# A minibinder on the helical face of Plasmodium HscB

The binder covers a long helical surface of its target, where aromatic and aliphatic side chains lie among charged and polar ones. The target is the co-chaperone HscB C-terminal oligomerisation domain-containing protein from Plasmodium, and the sequence here may be one domain of it. The 79-residue minibinder meets this surface with its helices 1 and 3.

Target sequence: MSPSTLRPISKIPEEENLEDSEFLAEIVQVNEQIGDPEANITLMTKEYQDKYEDHIEKIKLHFDEGNFEDILKALKKLKFINRILDRLQNV

Starting binder: SEEERKKEQKRKIRKMIIEILIDSAKLMADNPEARELMKEFAAADSLEDKIEIAERLLDVLQKARKEALKRYLERLSAQ

Computed backbone of the complex, before any changes:
């Protein structure tokens, strides 16, 4: 063990990092599915539009609460959702 | 400090919203409300004011995204 890790636990674990890992895994799967000629693109588009709107509403709530950490996390996810919608909709 | 941490989070939020708006320029092209809010955003002096205007810009983007979905579904029904 190095002197810089004398604490009994490693750097602060964050539950949001685990949630972000699951989200990124979903994004990878969806990006692969979009390339599949058997994919239901219309269903995927509607599902991701719903996710987009859900994240906008979360961001509004977090703004009202002054919860800046959660605003930032939701914005990062919204950026990926926007890119998926662009690819699904050819815009 | 906690205040410095919050200020850094606000700066990151501003940066992320700017990136989203740049990526969404095509969706928001020719939108007069977006143009006016972007002028207000540029003119605002405080970080807090910029973030408040940015929240309103996200509403405009939401409306543009809904319109884009409508056009997409219309294209599919025309196949």
């Amino acid at each position: 063990m190095s002197p810089s890790t004398l604490r009994p636990i490693s750097k602060i674990p964050e539950e949001e990092n685990l949630e972000d890992s699951e989200f990124l895994a979903e994004i990878v799967q969806v990006n692969e599915q979009i390339g599949d000629p058997e994919a239901n693109i219309t269903l995927m588009t509607k599902e991701y539009q719903d996710k987009y709107e859900d994240h906008i509403e979360k961001i509004k709530l977090h703004f009202d609460e002054g919860n800046f950490e959660d605003i930032l996390k939701a914005l990062k996810k919204l950026k990926f959702i926007n890119r998926i919608l662009d690819r699904l909709q050819n815009v | 400090s906690e205040e410095e941490r919050k200020k850094e989070q606000k700066r990151k939020i501003r940066k992320m919203i700017i990136e989203i708006l740049i990526d969404s320029a095509k969706l928001m092209a020719d939108n007069p409300e977006a143009r006016e809010l972007m002028k207000e955003f540029a003119a605002a002096d405080s970080l807090e004011d910029k973030i408040e205007i940015a929240e309103r810009l996200l509403d405009v983007l939401q409306k543009a995204r809904k319109e884009a979905l409508k056009r997409y579904l219309e294209r599919l029904s025309a196949q």

All structures and binding outcomes here come from calculation, not measurement.

At the start, binder helix 1 runs past target F68, L72, L75, K79 and R83. Helix 3 stretches from target F63, past I56 and Y52, to T42. Each round makes one change to the baseline, meaning the best design so far, and is judged against it. Changes always refer to binder residues.

## Around target F68 and K60

Round 1 tries K10I, which gives a large predicted loss. On helix 1, lysine and isoleucine both rest against target F68, and binder K6 and L58 even pick up contacts. The change removes a positive charge and adds a branch close to the backbone, but the contacts do not explain the result.

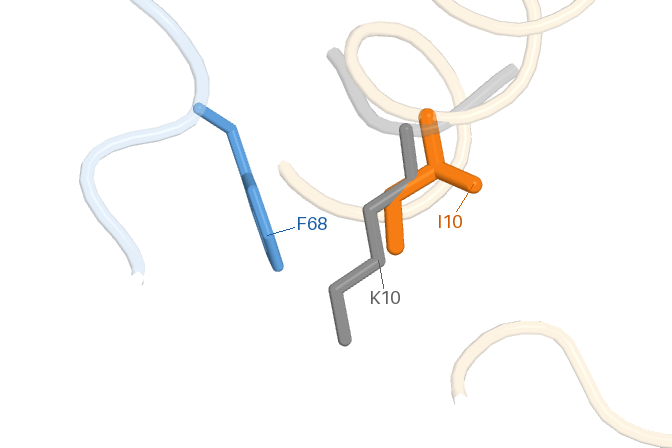
K10I beside target F68, with the old side chain in gray, the new one in orange and the target in blue. Only one of the repeated predictions is pictured each time, with dashes for its possible hydrogen bonds; the text counts only contacts that most of the models share.

In round 2, D59E leaves predicted binding about the same. The aspartate on helix 3 already forms a salt bridge with target K60. Glutamate, one methylene longer, keeps the bridge and also leans on the lysine. The charge pair seems to work at either length, and D59 stays.

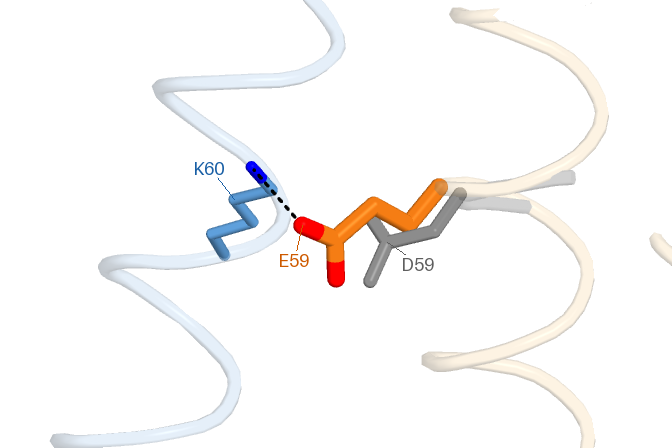
D59E next to target K60.

K10R, in round 3, is strongly disfavored by the calculation. Arginine keeps the positive charge and the contact with target F68. Elsewhere, binder I13 loses target L75 while binder L58 gains target I56. Since arginine and isoleucine both fare badly, neither charge nor touching F68 is enough to account for the preference for lysine.

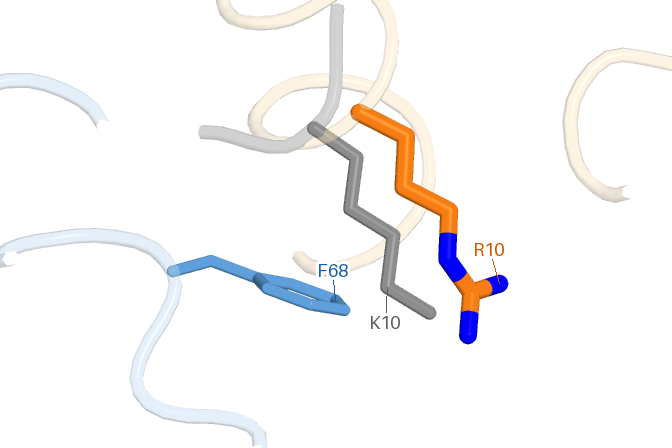
K10R next to target F68.

## The hydrophobic patch around target L75

Round 4 brings L58F and a predicted gain. The leucine on helix 3 only grazes target I56, I59 and L75, whereas phenylalanine settles against I56, L75 and L78. The larger ring probably fills nonpolar space that leucine leaves open.

Other contacts shift too. Binder I20 reaches target L78, and binder E48 reaches target F63 and F68. Binder E55 leaves target F63 and the like charge of D64, and binder R65 leaves target Y52. L58F enters the baseline.

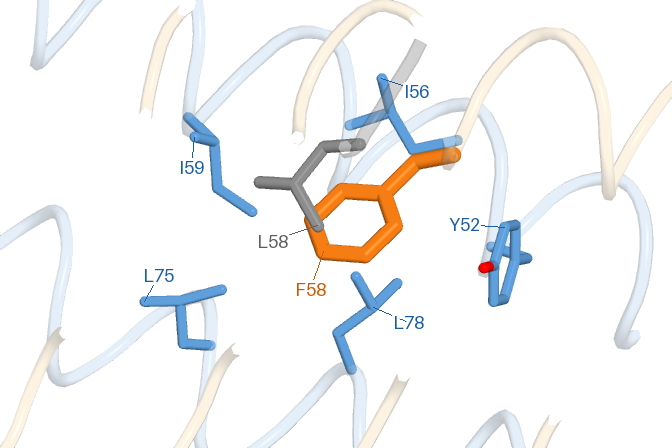
L58F among target Y52, I56, I59, L75 and L78.

F58Q, in round 5, is predicted to destabilize the complex severely. No reliable binding pose emerges, so the glutamine's contacts are unknown. A polar amide is probably a poor substitute for the ring against target I56, L75 and L78, whose side chains offer it no hydrogen bonds.

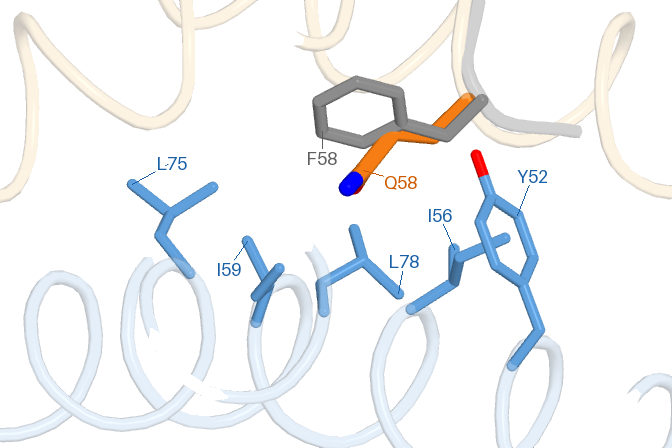
F58Q laid onto the baseline pose, near target I56, L75 and L78.

Round 6 makes I13N, with a large predicted loss. From helix 1, the isoleucine nestles among target F68, I71, L72 and L75. The asparagine variant cannot be placed with confidence. A likely cause is that this greasy cluster loses its cover and is offered a group that prefers water.

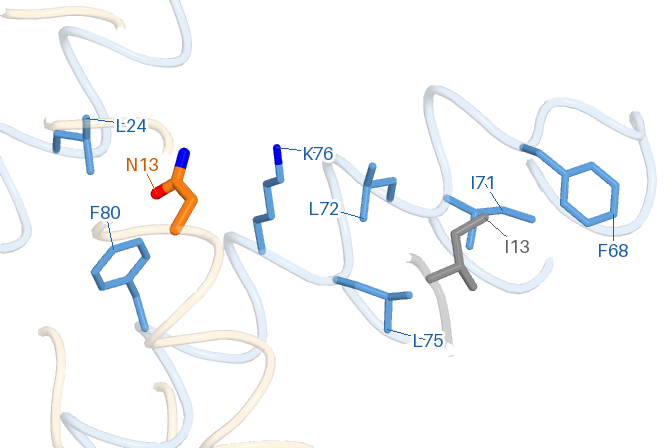
I13N laid onto the baseline pose, near target F68, I71, L72 and L75.

## Along binder helix 3

The calculation favors L69F in round 7. In the baseline, the leucine lies against target T45 and K46. Phenylalanine keeps both and extends to T42, plausibly because threonine methyl groups and the hydrocarbon stem of lysine make a shelf for a broad ring. Binder R65 also moves a backbone hydrogen bond from target Q49 to Q89 and packs against Q89. The baseline now carries L58F+L69F.

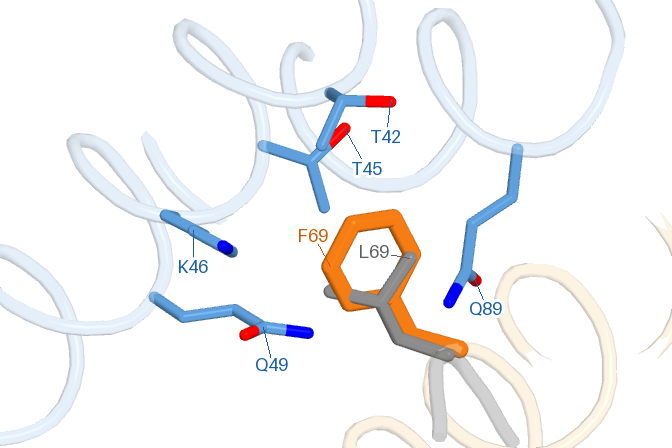
L69F with target T42, T45, K46, Q49 and Q89.

Round 8, R65Y, produces a large predicted loss. The arginine forms a salt bridge with target D86, hydrogen bonds to N82 and Q89, and lies along L85. With tyrosine, the binder's position becomes uncertain. A rigid, neutral ring presumably cannot serve the polar partners that a long side chain with a charged tip reaches.

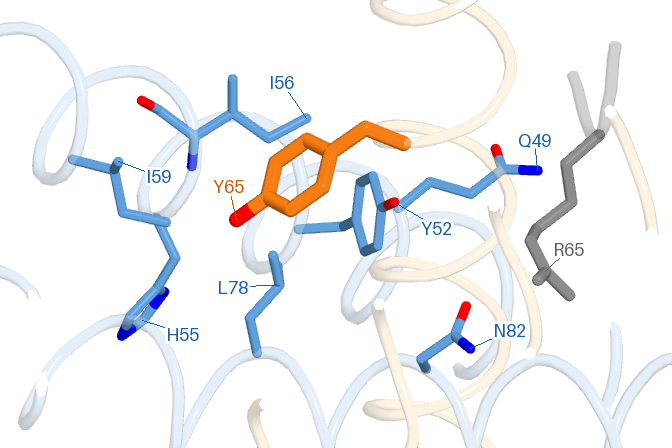
R65Y laid onto the baseline pose, near target Q49, Y52, I56 and N82.

Round 9 tests F58Q with F69 now present, and it is strongly disfavored by the calculation. Once more no dependable pose is found. The ring at binder position 69 apparently cannot make up for the packing given up at target I56, L75 and L78.

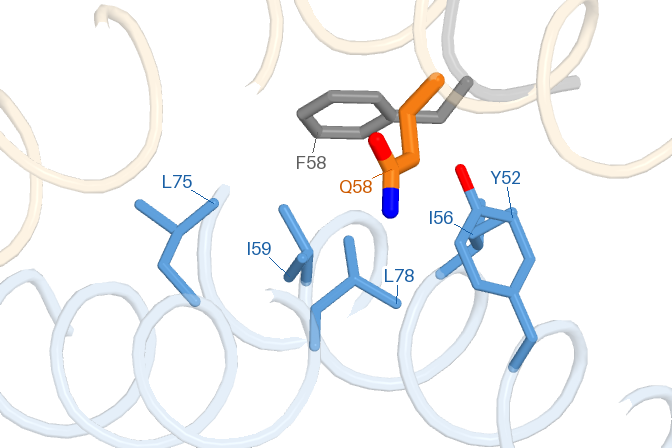
F58Q laid onto the baseline pose, with target Y52, I56, I59, L75 and L78.

In round 10, Q62G is predicted to destabilize the complex greatly. Glutamine sits against target Y52 and E53 and hydrogen bonds to the backbone of Q49, while glycine hardly reaches Y52. Contacts with target F63, E69 and L75 disappear elsewhere. Besides removing a side chain, glycine may loosen helix 3, since its flexibility makes a helix costlier to form.

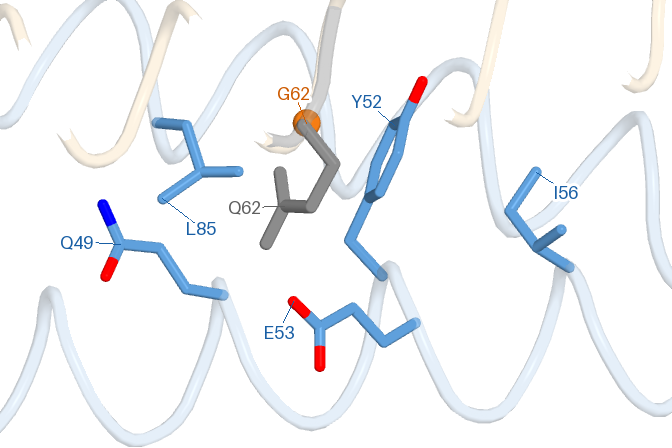
Q62G with target Q49, Y52, E53, I56 and L85.

A large predicted loss follows S77L in round 11. The serine, near the binder's C terminus, has no consistent contact with the target, yet the leucine variant yields no trustworthy pose. The contacts offer no explanation.

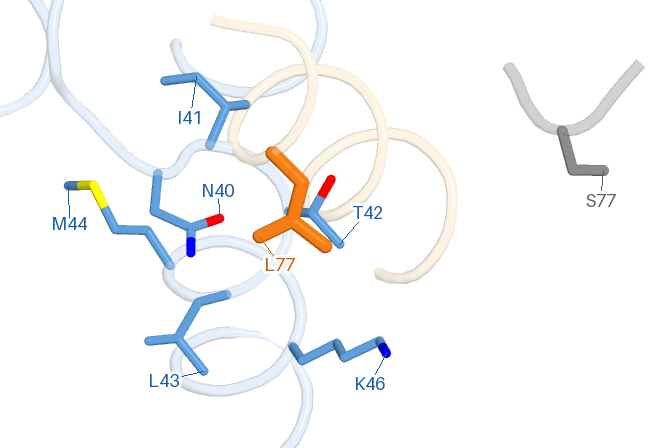
S77L laid onto the baseline pose, near target N40, I41, T42 and L43.

Round 12 introduces F69A, which the calculation strongly disfavors. Alanine touches target Q49 in place of T42, T45 and K46, and binder R65 loses its packing and backbone hydrogen bond with target Q89. Those R65 contacts arrived with the ring, which suggests that F69 also helps seat the neighboring turn of the helix.

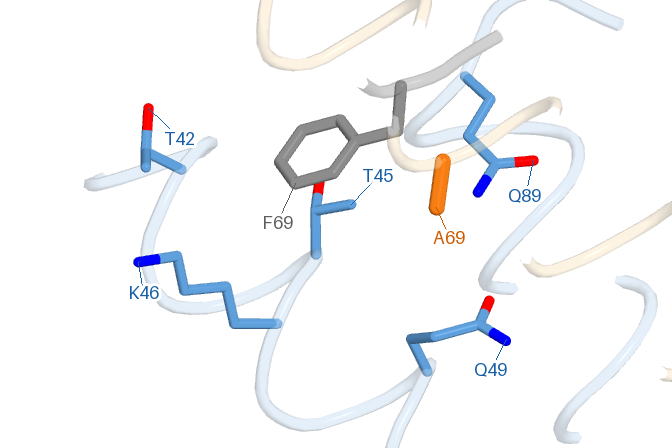
F69A with target T42, T45, K46, Q49 and Q89.

## Polar contacts near target N82 and Q49

S24A, in round 13, gives a large predicted loss. This serine on helix 1 hydrogen bonds to target N82, which is also a partner of binder R65. Alanine lacks only the hydroxyl, yet the variant has no well-defined pose. The hydrogen bond may therefore matter considerably, though without a pose this is hard to judge.

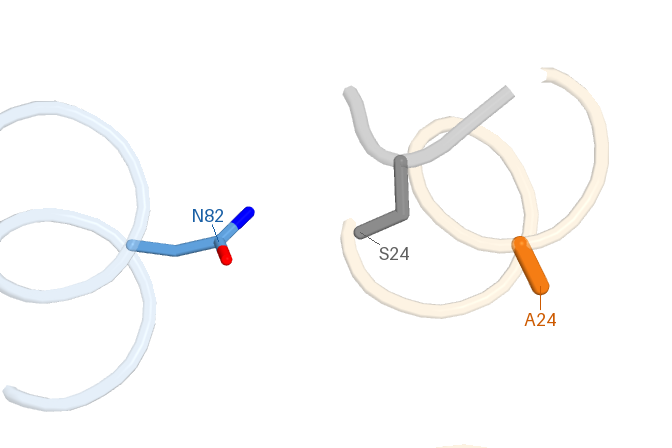
S24A laid onto the baseline pose, beside target N82.

Round 14 tries K66R, and the prediction is essentially unchanged. Lysine on helix 3 rests on target Q49 and pairs with E53. Arginine keeps both, adding a hydrogen bond to Q49 and a salt bridge to D50, while binder R65 stops packing against target Q89. New polar contacts may do little more than replace those with water. K66 stays.

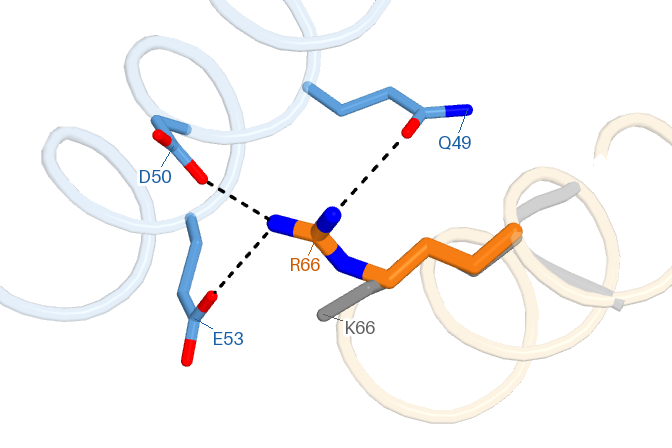
K66R with target Q49, D50 and E53.

In round 15, R65H is predicted to destabilize the complex. The binder adopts a different pose, in which histidine hydrogen bonds to target Q49 and leans on Y52 instead of engaging N82, L85, D86 and Q89. Together with the tyrosine result, this suggests that the site needs the reach and charge of arginine.

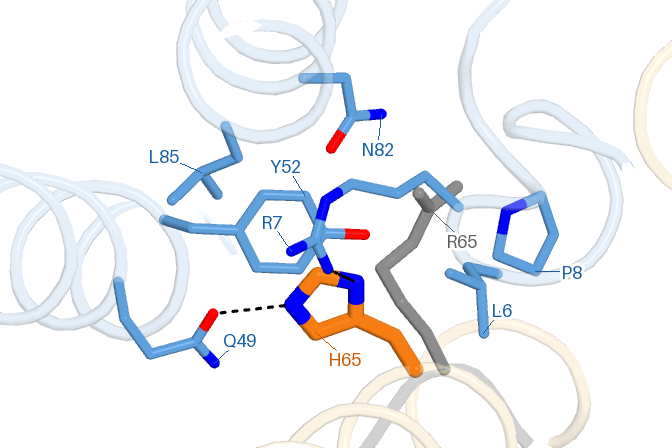
R65H with the old binder laid onto the new pose, near target Q49, Y52, N82 and L85.

## Helix 3 between target F63 and T42

Round 16 makes the reversion F58L, for a predicted loss. Leucine holds on to target L75 but gives up I56 and L78. Binder I20 also loses target L78, and binder E48 and E52 lose target F63, although E55 regains it. The order at position 58 is phenylalanine, then leucine, then glutamine, which fits a site that rewards both bulk and nonpolar character.

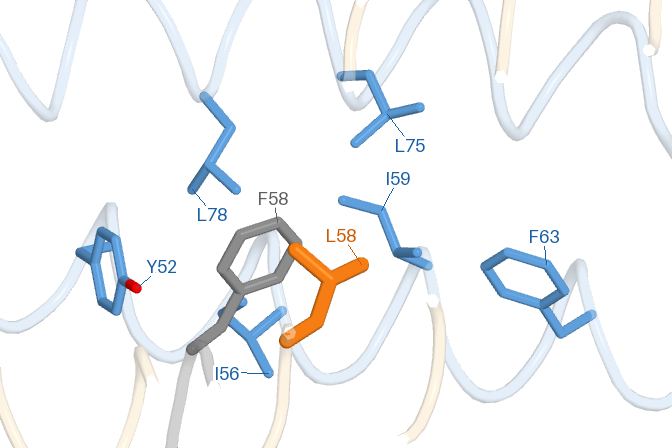
F58L among target Y52, I56, I59, F63, L75 and L78.

The calculation disfavors E55R in round 17. Glutamate lies against target K60, whereas arginine forms a salt bridge with target D64. Binder F58 and R65 gain some packing, but binder Q9, I13 and E48 part from target E69, L75 and F63, respectively. The new charge pair may come at the price of a poorer fit elsewhere, including helix 1.

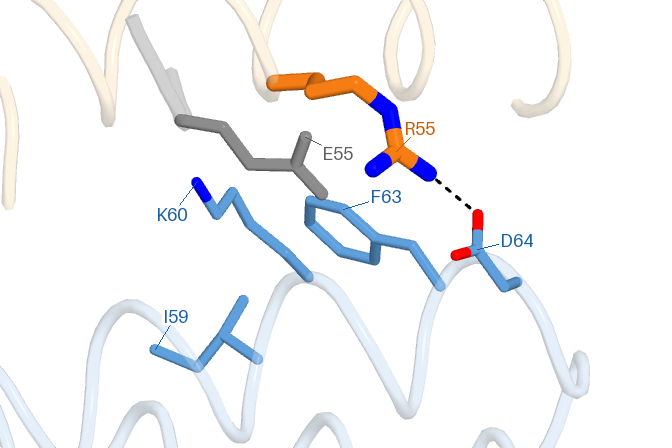
E55R with target I59, K60, F63 and D64.

With I51K, round 18 shows a large predicted loss. Isoleucine presses on the ring of target F63, and the lysine variant has no convincing placement. Putting a charge against this aromatic surface probably costs both packing and hydration.

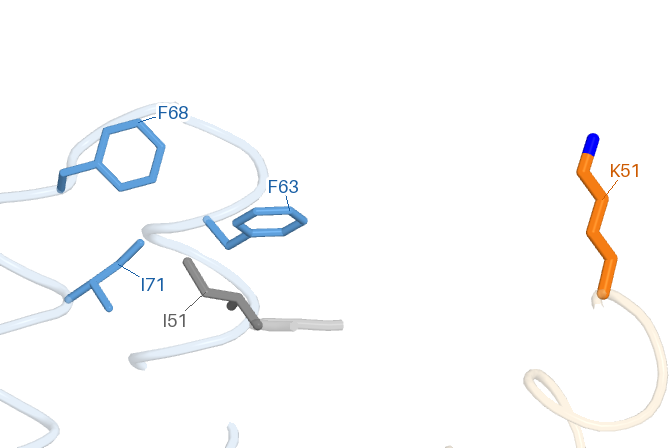
I51K laid onto the baseline pose, near target F63, F68 and I71.

F69Q, in round 19, is predicted to destabilize the complex sharply. Glutamine keeps target T45 and touches Q89, but lets go of T42 and K46, and binder Q9 loses target F68. As leucine, alanine and glutamine all trail phenylalanine here, a broad nonpolar face seems to be what counts.

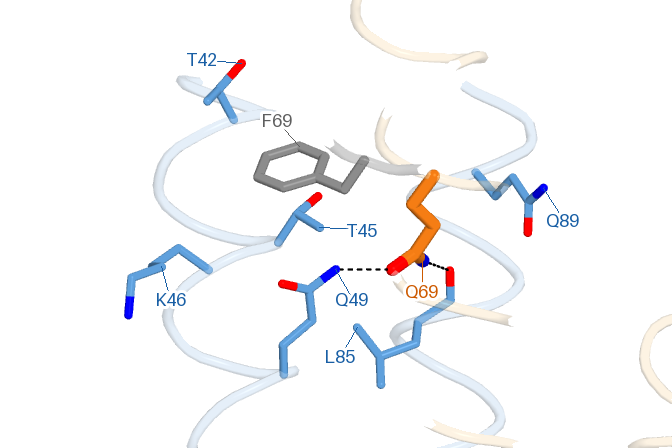
F69Q with target T42, T45, K46, Q49, L85 and Q89.

## The interface as a whole

The best design overall is L58F+L69F, the baseline since round 7. It is predicted to bind better than the starting design, and its interface is modelled with confidence.

Final binder: SEEERKKEQKRKIRKMIIEILIDSAKLMADNPEARELMKEFAAADSLEDKIEIAERLFDVLQKARKEAFKRYLERLSAQ

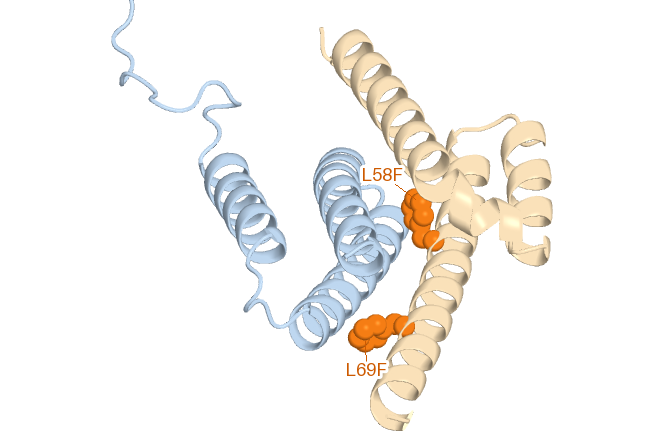
The whole final complex, with the target in pale blue, the binder in pale orange and the side chains changed by L58F+L69F as orange spheres.

The predictions favor a binder that covers this target's nonpolar surface with well-fitted hydrophobic side chains. Phenylalanine is the best residue tried at binder position 58, against target I56, L75 and L78, and at position 69, against target T42, T45 and K46. Isoleucine suits position 13, in the target cluster around F68 and L72, and position 51, on target F63.

Among polar positions, the calculation favors keeping binder R65 for target N82, D86 and Q89, binder S24 for target N82, and binder Q62 for target Q49, Y52 and E53. It also prefers binder K10 and S77 to the replacements tried, for reasons the contacts leave open. Position 59 accepts either acidic residue, and position 66 either lysine or arginine.

The changes predicted to hurt are polar or charged groups at the hydrophobic positions, smaller side chains in place of either phenylalanine, rings at position 65, glycine at 62 and arginine at 55. An added salt bridge is a poor guide on this surface: neither K66R nor E55R yields a predicted gain, whereas both gains come from enlarging a leucine to reach more of the target.